Engineer: The target is an ArsR family transcriptional regulator: MINKRILDINKALSNATRINILKWLKDPEGNFPPHKDLGHFNDGVCGQNIQIKSGLSQPTISHYLSGMHRAGLLISTRHGKWTYFKRNEKVIKEYLNTLHQEL

The starting antibody Fv, numbered sequentially along each chain, is: VH: QVQLVQSGAEVKKPGASVKVSCKAFGYTSTNRVIHWVRQAPGQGLEWVGWIWPDTGETNYAQKFQGRVTMTRDTSISTAYMELSRLRSDDTAVYYCARTDGSPSRLSIWGQGTMVTVSS VL: DIQMTQSPSSVSASVGDRVTIACRASESISKYLNWYQQRPGKAPQLLIYAASKLHSGVPSRFSGSGSGTDFTLTINSLQPEDFATYYCQQAFRGQRTFGGGTKLEIK

The predicted pose of the binder on its target:
């Protein structure tokens, strides 16, 4: 049976930009400049850099990242005034395994 | 394998500018940030800054802010560092280096470009 | 900026010796510390990243340890090619900084 989590993830991924965000975050060093405040991508990429790469407005990207986080696809971490986003690999793996089994 | 090849040695007078090039060979489809690091004769390594070739975004060490400009030409896989208002203590070997992986580290280095500033 | 202090500034040792080089950060940098080797007349080469992880192709006689502010590079059983200058470098902040270097000389 497809549960609510799977449906929420399907809704979050029913947009080309949100799929691309997950793809970009597979290789932060290949897709994003280094952060000016942090020297690493261990906690992912700051929302501003994701917005710049997307070419979309800050409110649109903020809304997308919030929705993806609520669906469990992203882990967020705050350092100072910046929020950093990385893939939730456990949730993504479980989602893909569920689709493989049920579809 | 990626290789970074830098322009040749330069001799400059105080007050002039120098522009050093760094060309990437062997793998041009992967976009990675390029750092610049200098080393005065007999001295240690000093970070100058980085450029993100995709957008041209830069971050400079505070010491060089206002005197350094980093640019790139992605069509020929080349990064540039220009240092203006040269003085004798800018005499150094200037290296470009490419980051690798996560966490960030400088895994591939150019051969260095000697810049000598003398009157 | 985060200052990186290396000690000693130089050390004399013989082939086969064990050498330890220290690096101290002026504030916590967690594990975000790299080590580089520079042979005379050559560009630096990456040895260790994330304080303790060996870069591809680096011999196992090199090891790194530490977290926070205090870090060490250890070379077990020195080889002739290990006589070089070693630099630590923090990658915790966007403003990168190097230590002053440690020159390892043959006794």
């Amino acid at each position: 049976m497809i549960n609510k989590r799977i449906l929420d993830i399907n809704k979050a991924l029913s947009n080309a930009t949100r799929i691309n965000i997950l793809k970009w975050l597979k290789d932060p060093e290949g897709n994003f400049p280094p952060h000016k405040d942090l020297g690493h991508f261990n906690d992912g990429v700051c929302g501003q850099n994701i917005q710049i790469k997307s070419g979309l407005s800050q409110p649109t990207i903020s809304h997308y990242l919030s929705g993806m986080h609520r669906a469990g696809l992203l882990i967020s971490t705050r350092h100072g005034k910046w929020t950093y986003f990385k893939r939730n690999e456990k949730v993504i793996k479980e989602y893909l395994n569920t689709l493989h089994q049920e579809l | 394998q990626v290789q970074l090849v830098q322009s040749g040695a330069e001799v400059k007078k105080p007050g002039a500018s120098v522009k050093v090039s760094c060309k990437a060979f062997g793998y041009t489809s992967t976009n990675r940030v390029i750092h610049w690091v200098r080393q005065a004769p007999g001295q240690g390594l000093e970070w100058v800054g980085w450029i993100w070739p995709d957008t041209g975004e830069t971050n400079y060490a505070q010491k060089f802010q206002g005197r350094v400009t980093m640019t790139r030409d992605t069509s020929i896989s080349t990064a540039y560092m220009e240092l203006s208002r040269l003085r004798s203590d800018d005499t150094a070997v200037y290296y470009c280096a490419r980051t690798d992986g996560s966490p960030s580290r400088l895994s591939i280095w150019g051969q260095g470009t000697m810049v000598t500033v003398s009157s | 900026d985060i200052q990186m202090t290396q000690s000693p500034s130089s050390v004399s040792a013989s082939v086969g010796d064990r050498v330890t080089i220290a690096c101290r950060a002026s504030e916590s940098i967690s594990k975000y510390l790299n080590w580089y080797q520079q042979r005379p007349g050559k560009a630096p080469q990456l040895l260790i990243y994330a304080a303790s992880k060996l870069h591809s192709g680096v011999p196992s006689r090199f090891s790194g340890s530490g977290s926070g502010t205090d870090f060490t590079l250890t070379i077990n059983s020195l080889q002739p090619e290990d006589f070089a200058t070693y630099y630590c470098q923090q990658a915790f902040r966007g403003q990168r900084t190097f230590g002053g270097g440690t020159k390892l000389e043959i006794k």

All structures and outcomes here are computed predictions, not measurements.

The first round is heavy-chain W52Y/light-chain G94Y. W52 lies against target G30 through P33, and G94 shares a backbone hydrogen bond with target D37. Does the variant lose predicted affinity?

Analyst: Yes, a great deal, and no reliable pose emerges. A smaller ring at 52 or crowding at 94 could be responsible.

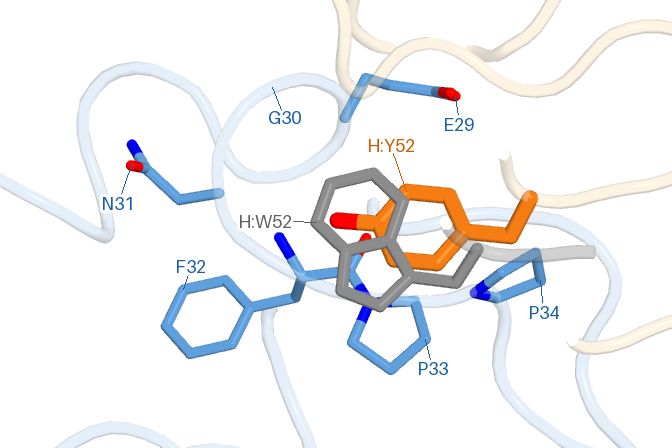
Heavy-chain W52Y near target E29 through P34, with the old side chain gray, the new orange and target residues blue. These views use one predicted model apiece and draw its polar contacts as dashes; the discussion ignores those that don't recur across predictions.

Engineer: In heavy-chain D100K/S104R, D100 has no steady contact, while S104's backbone hydrogen-bonds to target E29. Would this bind less well than the parent?

Analyst: Yes, far less well in the prediction. Its placement is uncertain, so contacts cannot explain why.

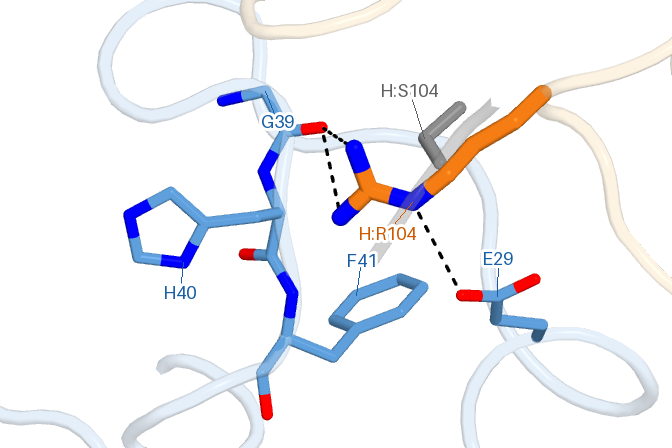
Heavy-chain S104R near target E29, G39, H40 and F41.

Engineer: Characterise heavy-chain W52S, which changes only the tryptophan covering target G30 through P33.

Analyst: Predicted binding is severely impaired, with no dependable pose. Serine probably cannot replace the broad ring's packing.

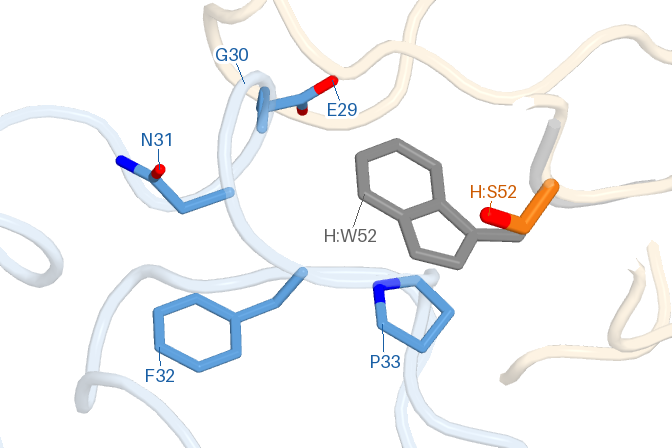
Heavy-chain W52S overlaid on the parent's pose, near target E29 through P33.

Engineer: Indicate whether heavy-chain S104K, at the serine bonded to target E29, raises, lowers or preserves binding.

Analyst: It lowers predicted binding sharply. Lysine rests against target P28 and E29, and the pose shifts: heavy-chain V33 trades target P34 for G30 and F32, while heavy-chain W52 loses target N31. The long side chain seems to displace the interface despite its complementary charge.

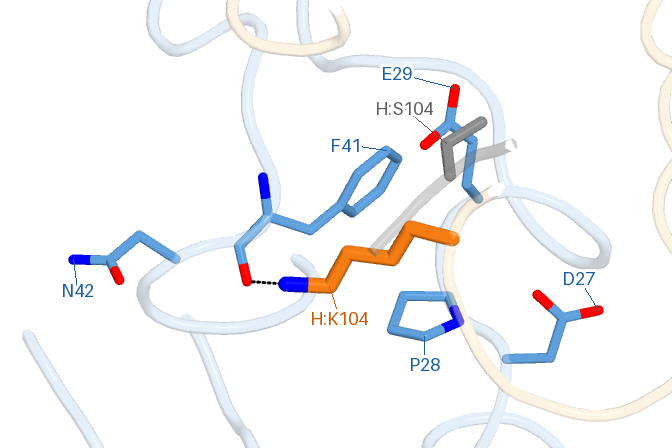
Heavy-chain S104K near target D27, P28 and E29, with the parent overlaid on the new pose.

Engineer: Heavy-chain W52L/light-chain Y32H changes that tryptophan and a tyrosine that touches target H40 and hydrogen-bonds to target N42. Is binding enhanced?

Analyst: No, predicted binding is greatly diminished, without a trustworthy pose. Both replacements offer less packing surface, so either could contribute.

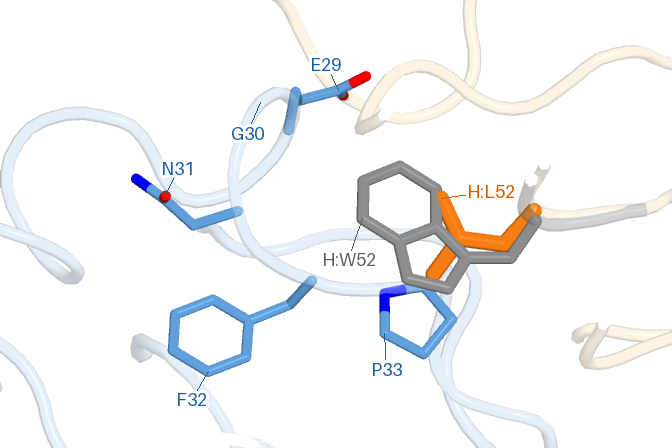
Heavy-chain W52L overlaid on the parent's pose, near target E29 through P33.

Engineer: Heavy-chain W50D/light-chain G94W replaces the ring against target P33 and P34 and the glycine bonded to target D37. Does it lose affinity?

Analyst: Yes, the predicted loss is large, and the pose is unresolved. Aspartate probably suits the nonpolar prolines poorly, and tryptophan may crowd the glycine's loop.

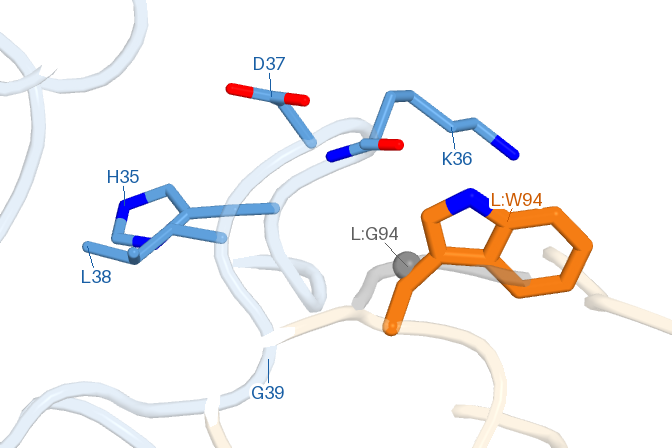
Light-chain G94W near target H35 through G39.

Engineer: In heavy-chain V33W/light-chain R93Y, valine contacts target P34, while arginine only grazes target D37 through G39. Would this bind less well?

Analyst: Yes, it is expected to bind much less well, and has no clear placement. Tryptophan may be too bulky there, though its effect is not isolated.

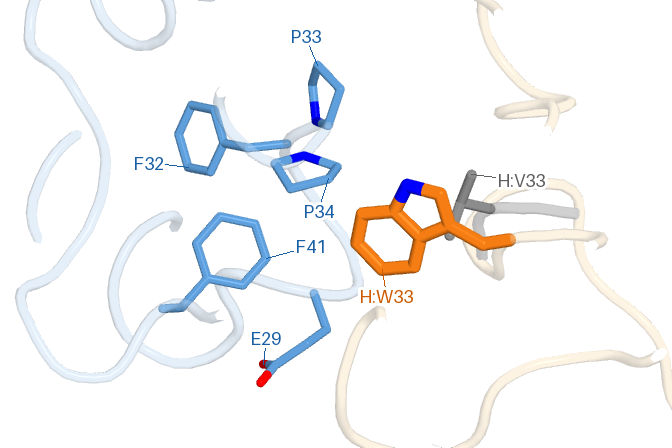
Heavy-chain V33W near target F32, P33, P34 and F41.

Engineer: Characterise light-chain A91N, where alanine just brushes target G39 and H40.

Analyst: Predicted binding improves, making this the parent. Asparagine also only brushes them, while heavy-chain P103 gains contact with target F41. The benefit may be indirect.

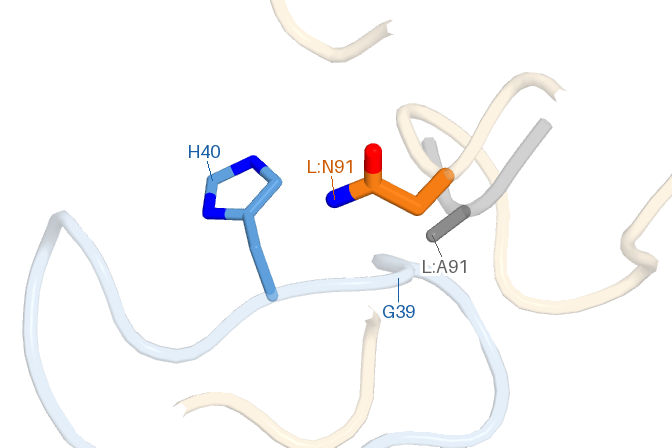
Light-chain A91N near target G39 and H40.

Engineer: Heavy-chain S102R/light-chain F92G changes residues whose backbones hydrogen-bond to target E29 and G39, respectively. Does it raise, lower or preserve binding?

Analyst: It raises predicted binding, and both mutations carry forward. Arginine reaches target P28. Glycine makes little contact, but light-chain N91 now packs against target G39 and light-chain R93 takes over the backbone bond. Longer reach or a more flexible loop could explain the gain.

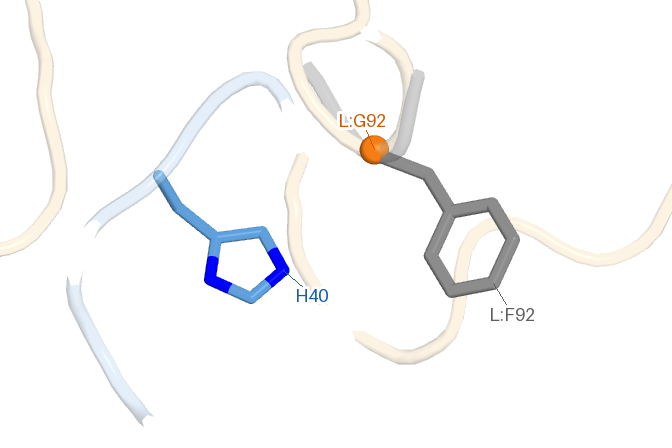
Light-chain F92G near target H40.

Engineer: In heavy-chain R32K/S104T, arginine forms a salt bridge with target D27 and touches target E29, to which serine hydrogen-bonds. Is binding enhanced?

Analyst: No, modelled binding is much diminished. Lysine scarcely reaches the target, threonine contacts target H40 instead, and heavy-chain E57 loses its salt bridge with target K36. These conservative mutations together appear to disrupt the polar contacts.

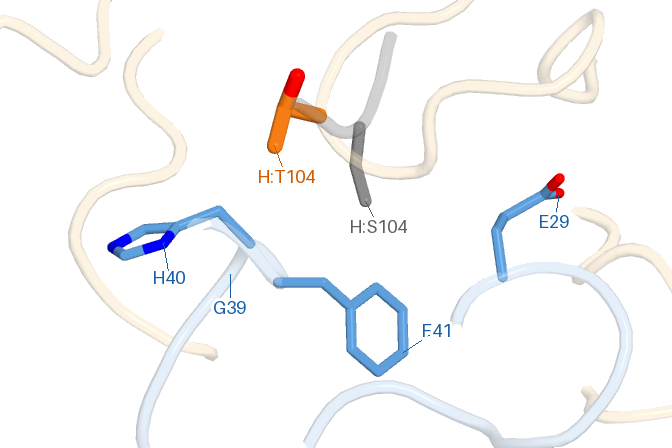
Heavy-chain S104T near target E29, G39, H40 and F41.

Engineer: Does heavy-chain W50Y, changing the ring against target P33 and P34, lose affinity?

Analyst: Yes, predicted affinity falls steeply, leaving no reliable pose. The prolines apparently need more surface than tyrosine offers.

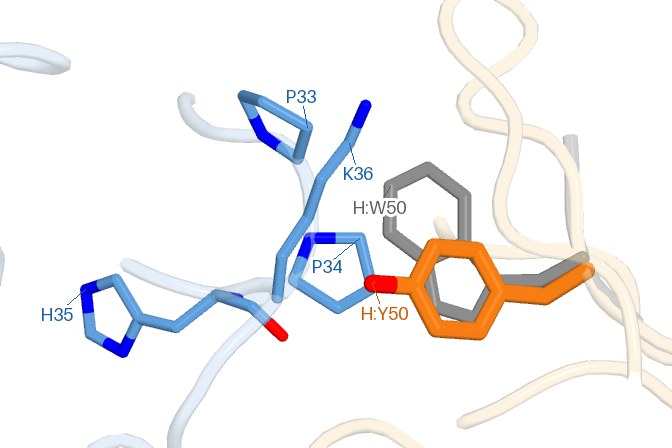
Heavy-chain W50Y overlaid on the parent's pose, near target P33 through K36.

Engineer: Heavy-chain W52F/light-chain G92Y changes the ring over target G30 through P33 and the glycine skimming target D37 through H40. Would it bind less well?

Analyst: Yes, far less well by prediction. Phenylalanine keeps target N31 through P33 but misses G30. Tyrosine makes a backbone bond with target G39, while light-chain N91 loses its hydrogen bonds and packing there. Either loss could matter.

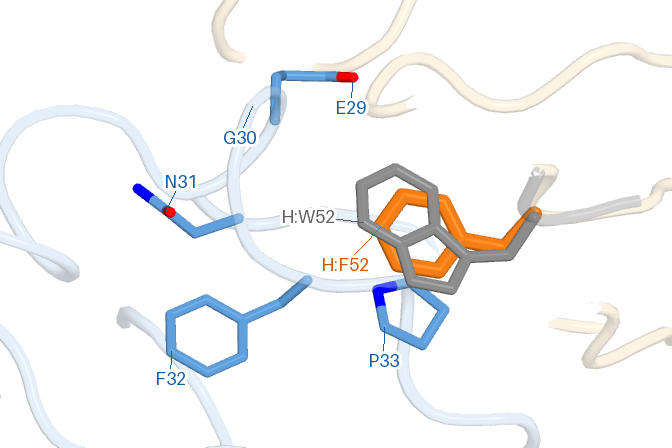
Heavy-chain W52F near target E29 through P33.

Engineer: Characterise heavy-chain V33A/P103D. Valine sits against target P34, and proline lightly touches target E29 and H40.

Analyst: Computed binding improves, and both mutations join the parent. Alanine retains target P34, and aspartate's backbone hydrogen-bonds to target E29, although some contacts elsewhere disappear. Replacing proline frees a backbone NH, which may help, but neither mutation is tested alone.

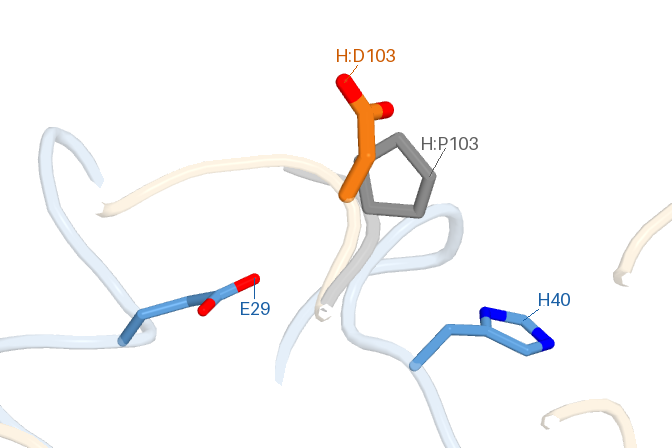
Heavy-chain P103D near target E29 and H40.

Engineer: Heavy-chain S29F replaces a serine with no steady target contact. Does it raise, lower or preserve binding?

Analyst: It raises predicted binding and is kept. Phenylalanine makes no steady contact either, but heavy-chain R32 switches its salt bridge from target D27 to E29. Heavy-chain W52 gains target P34, heavy-chain R102 bonds to target K26's backbone, and heavy-chain S104 releases target E29. The ring may reshape the binding loops from within.

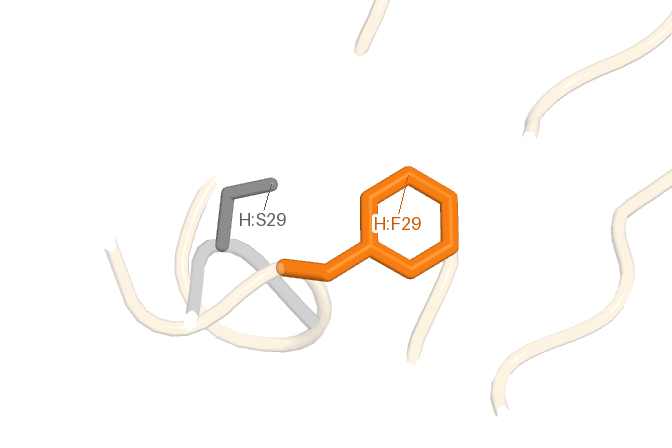
Heavy-chain S29F, with no target residue close enough to draw.

Engineer: In heavy-chain W52P/light-chain R96S, tryptophan now spans target G30 through P34, and arginine hydrogen-bonds to target G39's backbone. Is binding enhanced?

Analyst: No, expected binding drops greatly, and the pose is uncertain. Proline probably lacks the necessary surface, and serine the reach, though their effects cannot be separated.

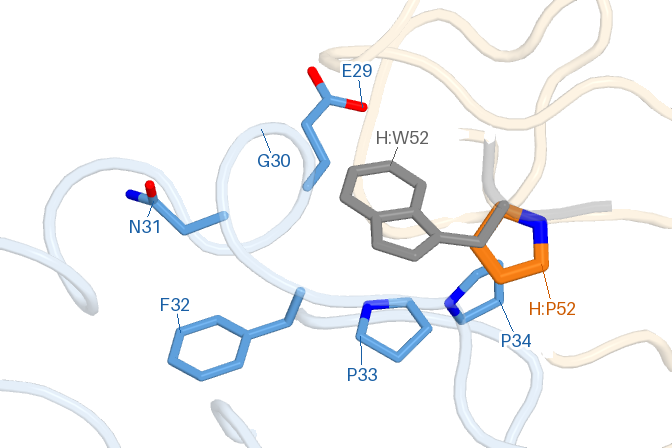
Heavy-chain W52P overlaid on the parent's pose, near target E29 through P34.

Engineer: Does heavy-chain W52T, at the same ring spanning target G30 through P34, lose affinity?

Analyst: Yes, much predicted affinity is lost. Threonine touches only target P33 and P34, and heavy-chain N59 loses target K36. It seems too small to cover this stretch.

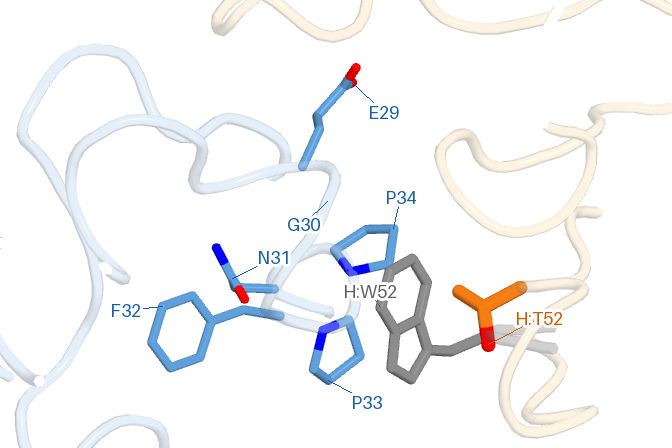
Heavy-chain W52T near target E29 through P34.

Engineer: Which design ranks best overall?

Analyst: The one with heavy-chain S29F/V33A/S102R/P103D and light-chain A91N/F92G. It has a confidently modelled interface and is predicted to bind far better than the start: VH: QVQLVQSGAEVKKPGASVKVSCKAFGYTFTNRAIHWVRQAPGQGLEWVGWIWPDTGETNYAQKFQGRVTMTRDTSISTAYMELSRLRSDDTAVYYCARTDGRDSRLSIWGQGTMVTVSS VL: DIQMTQSPSSVSASVGDRVTIACRASESISKYLNWYQQRPGKAPQLLIYAASKLHSGVPSRFSGSGSGTDFTLTINSLQPEDFATYYCQQNGRGQRTFGGGTKLEIK

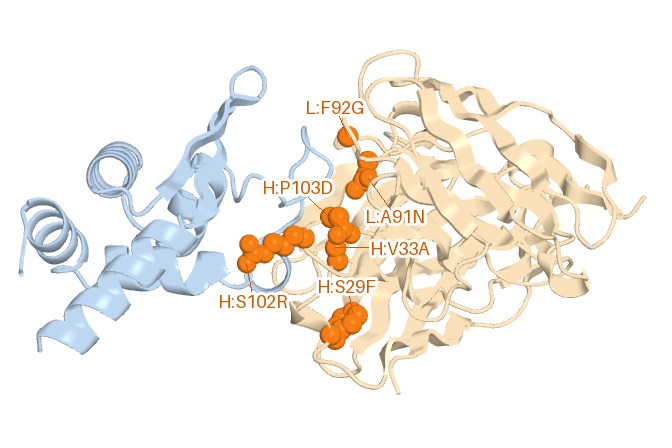
The final complex, with the target pale blue, the binder pale orange and side chains that differ from the start as orange spheres.

Engineer: What does this target want from a binder?

Analyst: The predictions favor broad aromatic surfaces over target G30 through P34, supplied by tryptophans at heavy-chain 50 and 52, with a small residue at heavy-chain 33. They favor arginine at heavy-chain 32 to pair with target E29, and at heavy-chain 102 to reach target K26, P28, F41 and N42. Phenylalanine at heavy-chain 29 appears to help indirectly.

In the light chain, they favor hydrogen-bond donors: N91 and R96 for target G39's backbone, and Y32 for target N42. Glycine is retained at light-chain 92 and 94, the latter bonding to target D37's backbone. Support for these glycines, the arginines, the tyrosine and the small residue comes from paired mutations, so it is less certain.

The predictions argue most directly against shrinking either tryptophan or placing a long, positive side chain at heavy-chain 104.